Editing a minibinder against a methionine sulfoxide reductase

The surface that the binder covered was a stretch of β-strands and adjoining loops, where leucines, methionines and a tyrosine lay among several lysines. It belongs to a peptide methionine sulfoxide reductase from Campylobacterota, and the sequence used may be one domain of that protein. The binder was a helical minibinder of 92 residues.

Target sequence: MNDTEFYTKLLALPNGANDVRYLDKWYLLRKETLLDGKLLKVYAQELGGNDIISGNYYPTMKNGMLKPCEMSDKKVIDFVLHAKAI

Starting binder: ENFSEEEMLRVAKKMAEENPKFKEAYEILKNYFKNGKYVSKAKEAAFEFYEYLINLVERNPSLKEKYAYYIDVFESLLEKVEDEEEEEERRQ

The two are predicted to dock like this:
């Protein structure tokens, strides 16, 4: 995982509930920044489908730790790197 | 903040006494501090404590003040093990 690129993209996604475009589909993204930035929560649900993106990110001083919820790191990383808010 | 190894271990031991699931993580940290080896295992163990605390206070905001010091301790420990892990990667 490229922590610098991932974290930069994660921060660029808007906080709160927003529609995003990912792989030619629409997702409702809910991104929360909690505990003064110690925890970033990502949850996205495909609109009109069954796909779910879910994970917690814990930025540490140098590197962060991504903890997906019952899915691969890759799935969450690919979403964060490529989802576009409009 | 600079926390001594003794203080970091004291905090980890206290948490393992309160919740037995942390006994293995505490022993990993104790071994790391004693022997100066297995920094990746120590990082994972330190993060286990940190993740638990962050989720605990997120779900129970009234506990934020009670565990703020603990969170600070494990943030310091994570920074320490990350620095050491990067140094080991450079020497290979």
């Amino acid at each position: 995982m490229n922590d610098t690129e991932f974290y930069t993209k994660l921060l660029a996604l808007p906080n709160g509930a927003n529609d995003v475009r990912y792989l030619d589909k629409w997702y409702l993204l809910r991104k929360e920044t909690l505990l003064d930035g110690k925890l970033l929560k990502v949850y996205a649900q495909e609109l009109g489908g069954n796909d779910i993106i879910s994970g917690n990110y814990y930025p540490t001083m140098k590197n962060g730790m991504l903890k997906p919820c019952e899915m691969s790191d890759k799935k969450v990383i690919d979403f964060v790197l490529h989802a576009k808010a409009i | 903040e600079n926390f001594s190894e003794e203080e970091m271990l004291r905090v980890a031991k206290k948490m393992a006494e309160e919740n037995p699931k942390f006994k293995e993580a505490y022993e990993i940290l104790k071994n790391y501090f004693k022997n100066g080896k297995y920094v990746s295992k120590a990082k994972e163990a330190a993060f286990e404590f940190y993740e638990y605390l962050i989720n605990l206070v997120e779900r129970n905001p009234s506990l934020k003040e009670k565990y703020a010091y603990y969170i600070d301790v494990f943030e310091s420990l994570l920074e320490k093990v990350e620095d050491e892990e990067e140094e080991e990667e450079r020497r290979q």

No affinity was measured: the structures and outcomes described here are all predictions.

At the start, the binder's third helix set Phe47, Tyr50, Glu51, Ile54 and Asn55 around the target's Tyr58, with Ile54, Val57 and Glu58 covering a cluster of target leucines. Its fourth helix presented acidic side chains to the target's Lys38 and to the loop from Thr60 to Lys62. Each mutant was made from, and compared with, the best design so far, called the incumbent. Edited residues always belong to the binder.

When Glu58 to Ala and Glu85 to Ile were introduced, predicted binding improved. Glu58 had lain against the target's Leu34 and Leu39 and formed a salt bridge with Lys41, whereas Ala58 rested on Leu35. A small nonpolar group may suit these leucines better than a carboxylate, which is costly to shield from water. Position 85 made no lasting target contact in either form, but its share of the gain could not be separated. Both edits were carried forward.

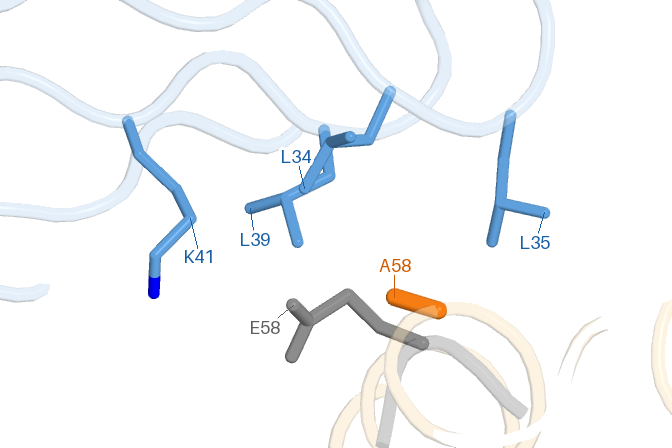
Glu58 to Ala beside the target's Leu34, Leu35, Leu39 and Lys41, with the old side chain gray, the new one orange and target residues blue. These views use one predicted model apiece and draw its polar contacts as dashes; the text goes by what most predictions agree on, which may be fewer bonds.

On prediction, Phe47 to Met with Glu51 to Met made binding weaker. The ring of Phe47 had spanned the target's Tyr58, Met65 and Lys67, while Met47 reached only Met65. Met51 extended from Tyr58 to Met65 and Lys67, but that wider reach apparently did not make up for the missing ring. The pair was discarded.

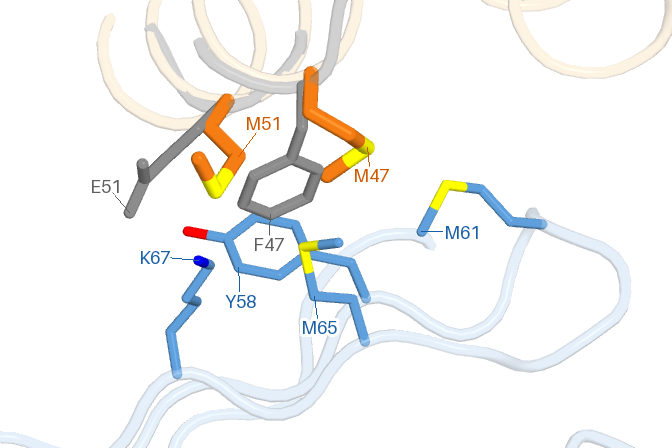
Phe47 to Met and Glu51 to Met with the target's Tyr58, Met61, Met65 and Lys67.

Phe47 to Trp with Glu86 to Trp was flagged for a possible large loss of affinity. Trp47 kept the target's Tyr58 and Met65 and traded Lys67 for Thr60. Trp86 only grazed the target's Lys62, with which the glutamate had formed a salt bridge. Either the extra bulk or the lost charge could have been responsible, and a new salt bridge from binder Glu51 to target Lys67 did not rescue the mutant.

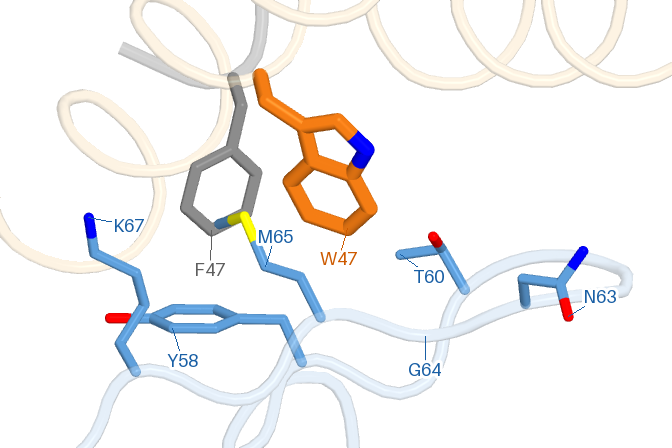
Phe47 to Trp among the target's Tyr58, Thr60, Met65 and Lys67.

When Ala58 to Gly and Glu86 to Met entered the incumbent, modelled binding weakened. Without the methyl group that had rested on the target's Leu35, Gly58 merely brushed Leu34 and Leu35; glycine also tends to destabilize helices. Met86 lay against the target's Lys62 but could not pair with its charge. Both were plausible costs, and neither edit was kept.

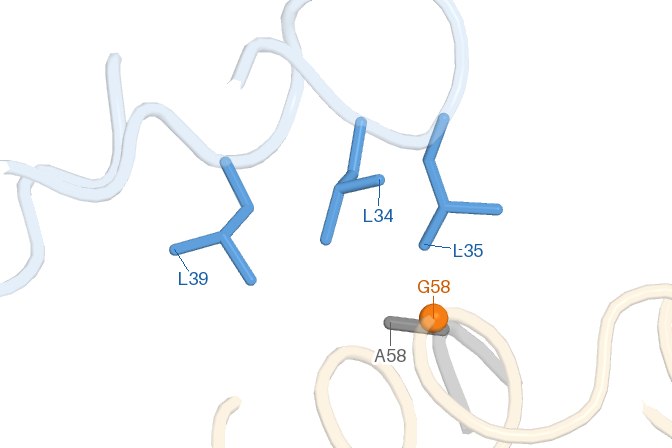
Ala58 to Gly near the target's Leu34, Leu35 and Leu39.

The prediction for Lys43 to Thr with Glu82 to Trp was weaker binding. Lys43 had only just reached the target's Met65, and the shorter threonine fell out of contact. The likelier cost was at position 82, where a hydrogen bond to the target's Thr60 gave way to glancing contact with Asn63 and Met65.

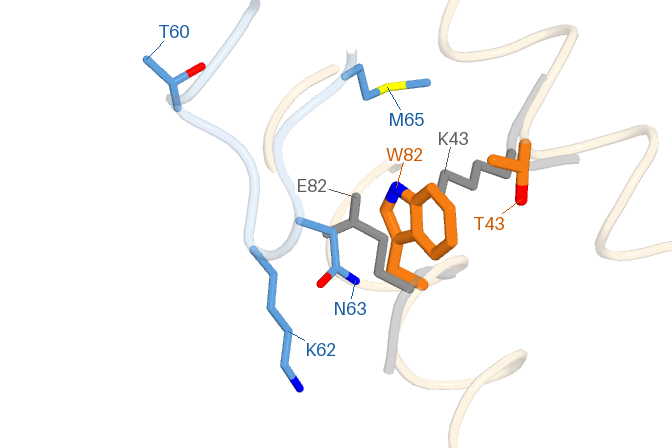
Glu82 to Trp and Lys43 to Thr with the target's Thr60, Lys62, Asn63 and Met65.

Phe47 to Met, made alone, was flagged for a possible loss of affinity. The methionine held on to the target's Tyr58 and Met65 but no longer reached Lys67. In this incumbent, the broad ring may have been needed to cover the hydrocarbon stem of that lysine, so Phe47 stayed.

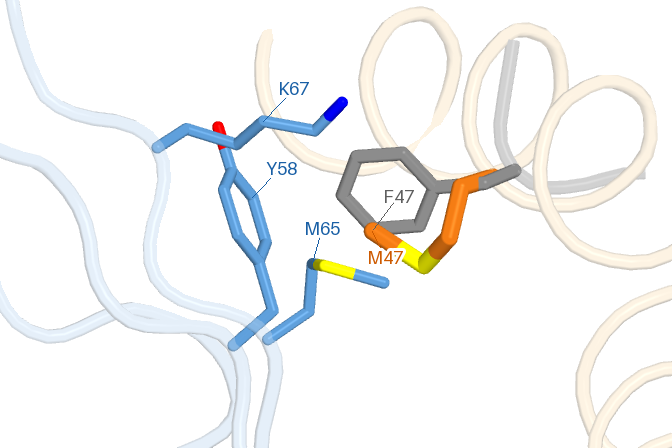
Phe47 to Met beside the target's Tyr58, Met65 and Lys67.

When Asn55 to Met, Ala58 to Leu and Glu82 to Thr were introduced together, predicted binding fell sharply. Nonpolar contact replaced the hydrogen bond from position 55 to the target's Tyr58, and Thr82 lay against Asn63 instead of bonding to Thr60. Leu58 met the target's Leu34 rather than Leu35. The binder's Glu51 and Val57 also lost their contacts, suggesting that the helix sat differently, though no one edit could be blamed.

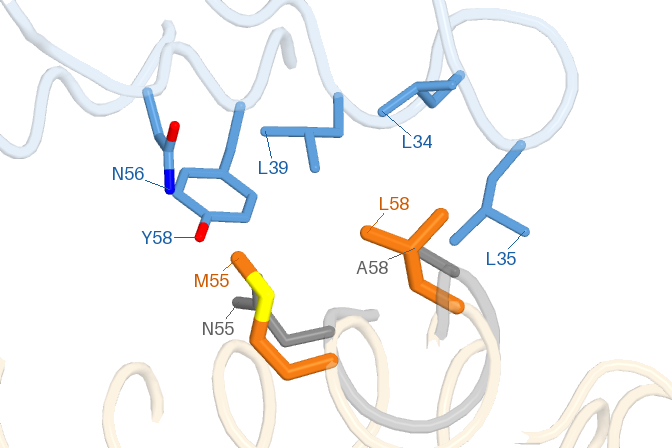
Ala58 to Leu and Asn55 to Met with the target's Leu34, Leu35, Leu39 and Tyr58.

By prediction, Glu51 to Lys, Ala58 to Leu and Glu82 to Leu together made binding much weaker. Lys51 still lay on the target's Tyr58 but brought a positive charge near Lys67, a possible source of repulsion. Leu58 again shifted to the target's Leu34, and Leu82 touched Thr60 and Asn63 with a side chain unable to hydrogen bond. Added hydrophobicity seemed a poor substitute for a well-placed polar group.

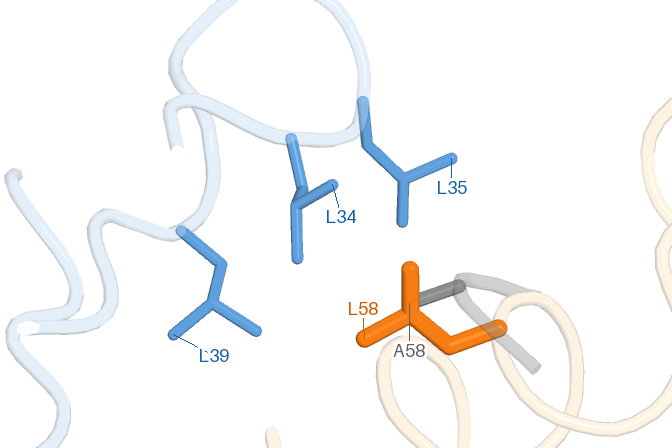
Ala58 to Leu against the target's Leu34, Leu35 and Leu39.

The combination of Lys43 to Trp, Glu51 to Met and Asn55 to Asp was flagged for a possible gain in affinity. Where the lysine had scarcely reached the target's Met65, Trp43 lay against both Asn63 and Met65. Met51 covered the target's Tyr58 and Lys67, the latter no longer touched by binder Phe47. Asp55 preserved the hydrogen bond to Tyr58 and also nestled against it. Contact had thus broadened without sacrificing that bond, which may explain the gain, although the credit could not be divided. This mutant became the incumbent.

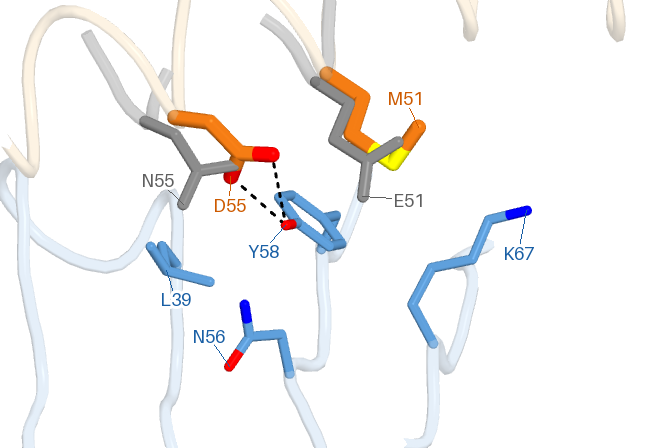
Asn55 to Asp and Glu51 to Met with the target's Leu39, Asn56, Tyr58 and Lys67.

When Tyr50 to Phe was introduced, the binding prediction worsened greatly, and the mutant could not be placed reliably on the target. In the incumbent, Tyr50 had only skimmed the target's Lys38 and Pro59. Such slight contacts did not explain why removing a hydroxyl group mattered so much.

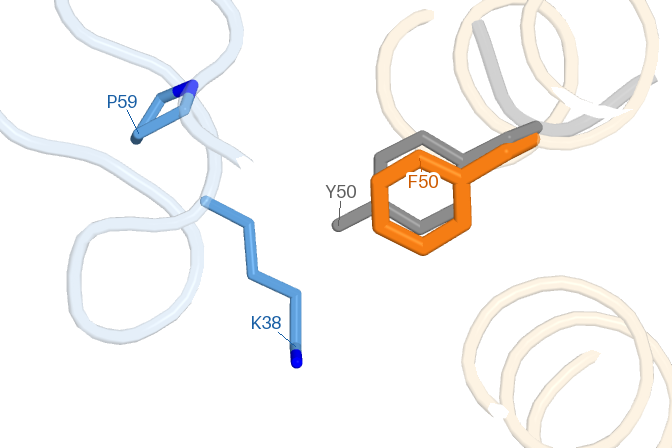
Tyr50 to Phe, overlaid on the incumbent's pose, near the target's Lys38 and Pro59.

On prediction, Ala58 to Lys, Glu79 to Gly and Glu82 to Asn made binding far weaker, leaving no trustworthy pose. Ala58 had sat lightly by the target's leucines, Glu79 had rested on Met61, and Glu82 had hydrogen bonded to Thr60 and the backbone of Met61 and Lys62. A charge beside the leucines, a glycine within a helix and a shorter group at the loop could each have done harm.

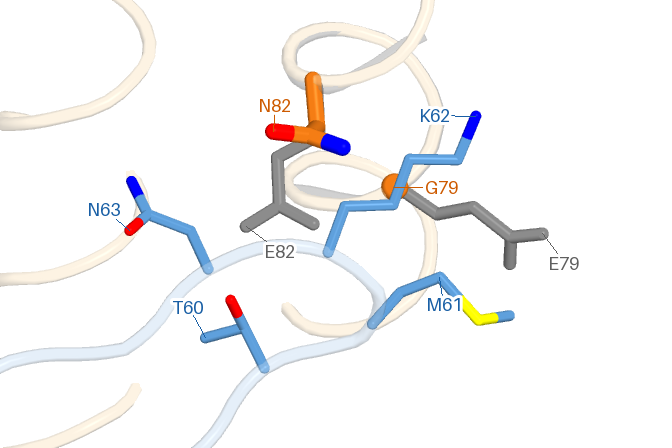
Glu82 to Asn and Glu79 to Gly, overlaid on the incumbent's pose, with the target's Thr60, Met61, Lys62 and Asn63.

Met51 to Ala was flagged for a possible large drop in affinity. Alanine still touched the target's Tyr58 but fell short of Lys67, and binder Glu79 lost contact with target Met61. As a lone edit, it tied the loss to position 51 and suggested that methionine's long nonpolar side chain was filling useful space.

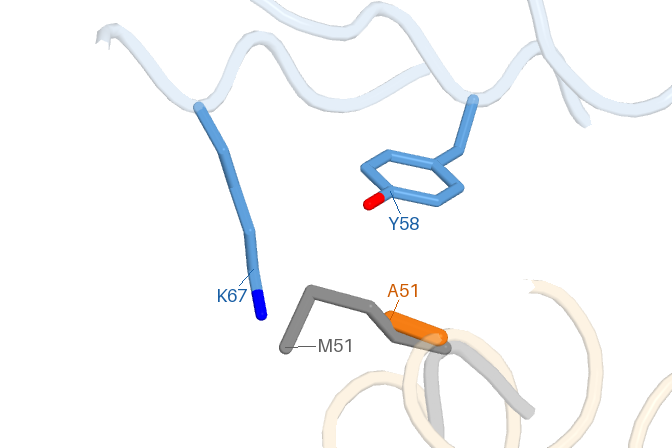
Met51 to Ala beside the target's Tyr58 and Lys67.

When Ile54 to Lys, Asp55 to Asn and Glu86 to Met were combined, predicted binding was much weakened and no dependable pose emerged. Ile54 had been seated among the target's Leu35, Lys38, Leu39 and Tyr58, an unwelcoming place for a positive charge. Asn55 had been tolerated in earlier incumbents, so Lys54 was the stronger suspect, though Met86 also forfeited the salt bridge to the target's Lys62.

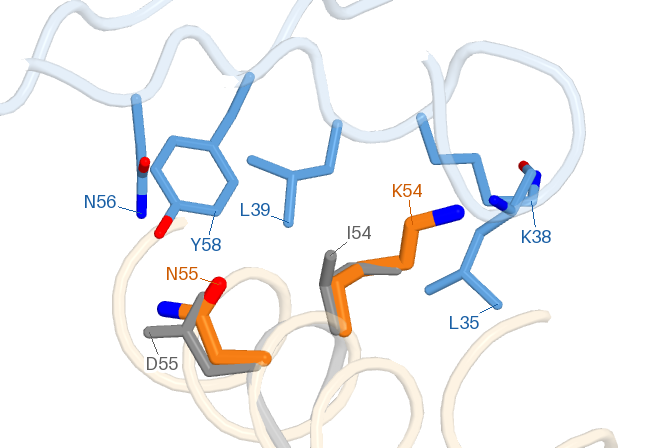
Ile54 to Lys and Asp55 to Asn, overlaid on the incumbent's pose, with the target's Leu35, Lys38, Leu39 and Tyr58.

Phe74 to Ile was predicted to make essentially no difference to binding. Neither side chain had a persistent contact with the target. Elsewhere, the binder's third helix gained a little contact and its fourth lost a little, changes that may have offset each other. The incumbent was retained.

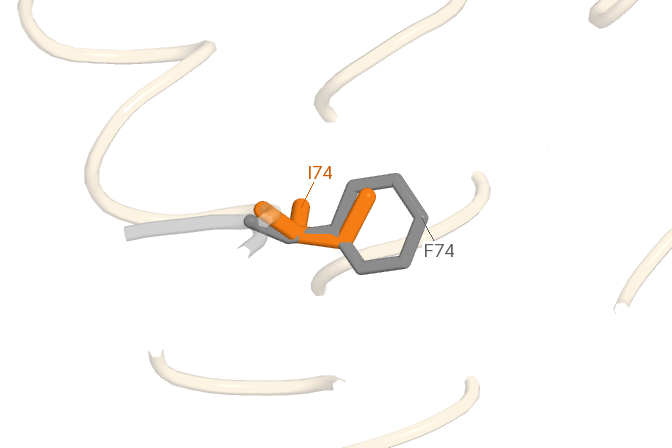
Phe74 to Ile, with no target residue close enough to be drawn.

Leu78 to Ala with Glu82 to Asp was flagged for a possible loss of affinity. Position 78 gave up a marginal contact with the target's Thr60. Asp82 kept the negative charge but hydrogen bonded to the target's Asn63 instead of Thr60 and the backbone of Met61 and Lys62. Being one methylene shorter, it probably could not reach glutamate's partners.

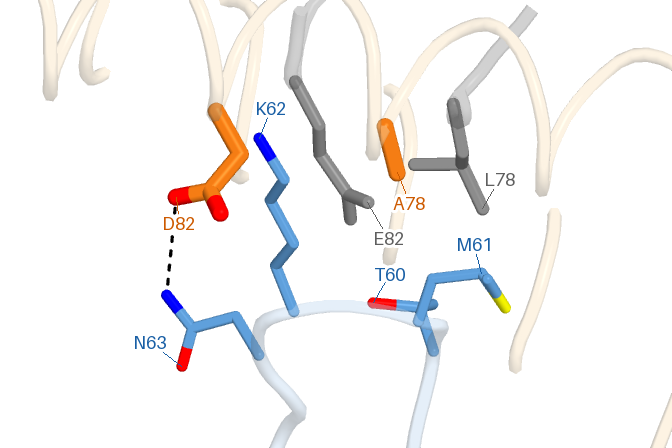
Glu82 to Asp and Leu78 to Ala with the target's Thr60, Met61, Lys62 and Asn63.

When Asp55 to Glu was introduced, modelled binding weakened. Both residues lay against the target's Tyr58 and hydrogen bonded to it, so the contacts offered no explanation. The longer, more flexible glutamate may have paid more to hold the same arrangement.

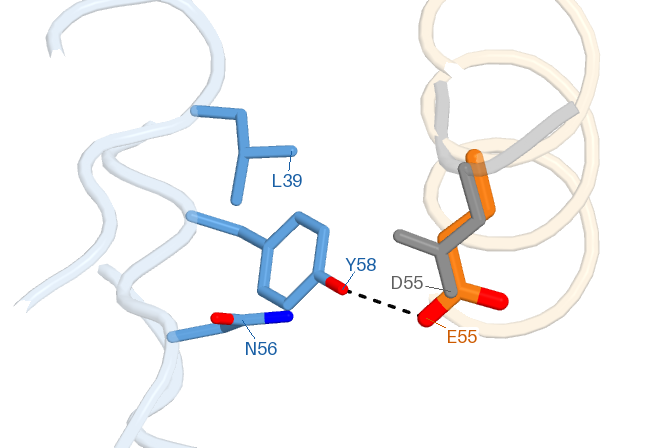
Asp55 to Glu beside the target's Leu39, Asn56 and Tyr58.

On prediction, Ile54 to Gln made binding far weaker, with no convincing placement on the target. The edit put a polar amide where a branched hydrocarbon had fitted among the target's Leu35, Lys38, Leu39 and Tyr58. Together with the earlier lysine mutant, this suggested that the site needed a nonpolar occupant.

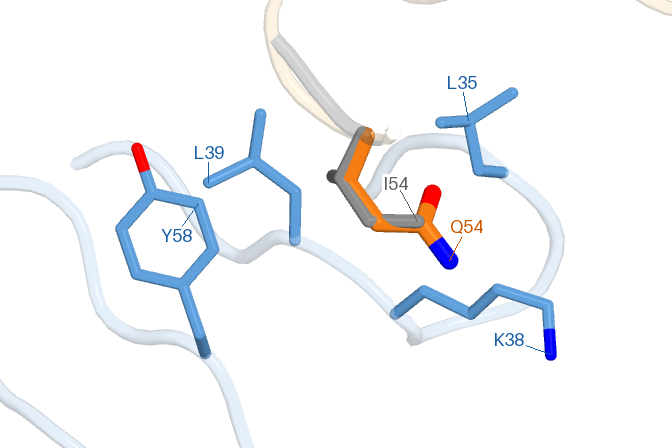
Ile54 to Gln, overlaid on the incumbent's pose, among the target's Leu35, Lys38, Leu39 and Tyr58.

Phe47 to Met, tried in the current incumbent, was flagged for a possible gain in affinity. Position 47 kept the target's Met65 and exchanged Tyr58 for Thr60. Binder Trp43 gained contact with target Gly64, and binder Met51 with target Met65, although Glu79 left the target's Met61. Earlier, this edit had cost the contact with Lys67, which Met51 now supplied. That alone could not explain the reversal, since Met47 and Met51 had already fared worse as a pair; Trp43 or Asp55 presumably mattered too. The edit was kept.

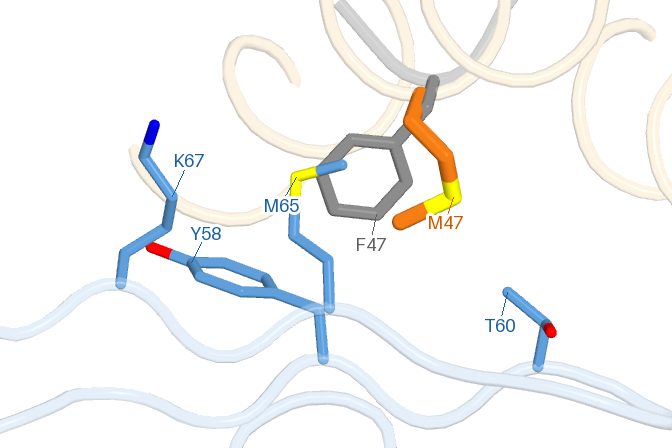
Phe47 to Met with the target's Tyr58, Thr60, Met65 and Lys67.

That mutant was the best design overall, with a confidently modelled interface and predicted binding far better than at the start. It carried Lys43 to Trp, Phe47 to Met, Glu51 to Met, Asn55 to Asp, Glu58 to Ala and Glu85 to Ile.

Final binder: ENFSEEEMLRVAKKMAEENPKFKEAYEILKNYFKNGKYVSKAWEAAMEFYMYLIDLVARNPSLKEKYAYYIDVFESLLEKVEDEIEEEERRQ

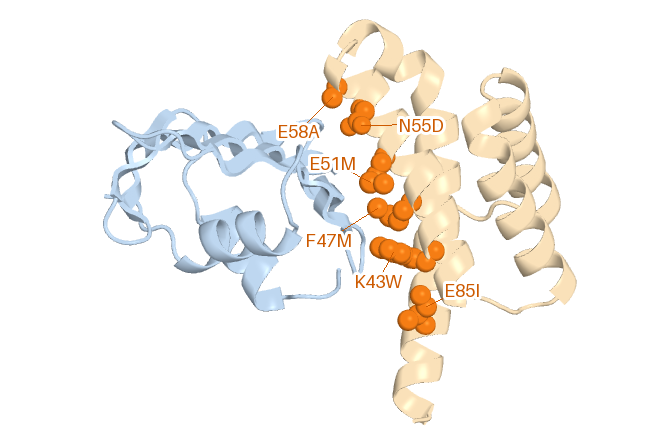
The final complex, with the target pale blue, the binder pale orange and the side chains that differ from the start as orange spheres.

For this target, the predictions favored nonpolar coverage from the binder's third helix: Ile54 among the target's leucines and Tyr58, the long Met51 across Tyr58, Met65 and Lys67, and Trp43 over Asn63 to Met65. Methionine was preferred to phenylalanine at binder position 47 only once Trp43, Met51 and Asp55 were present. Position 55 did best with a short hydrogen-bonding partner for the target's Tyr58, and position 58 with alanine, though the latter was never tested alone. On the fourth helix, the favored designs kept Glu82 bonded to the target's Thr60 loop, Glu75 paired with Lys38, and Asp83 and Glu86 paired with Lys62. The predictions argued against a polar residue at binder position 54, shortening Met51, lengthening Asp55 or removing the hydroxyl of Tyr50. They also disfavored every mutant that replaced Glu82 or Glu86, although each of those carried other edits as well.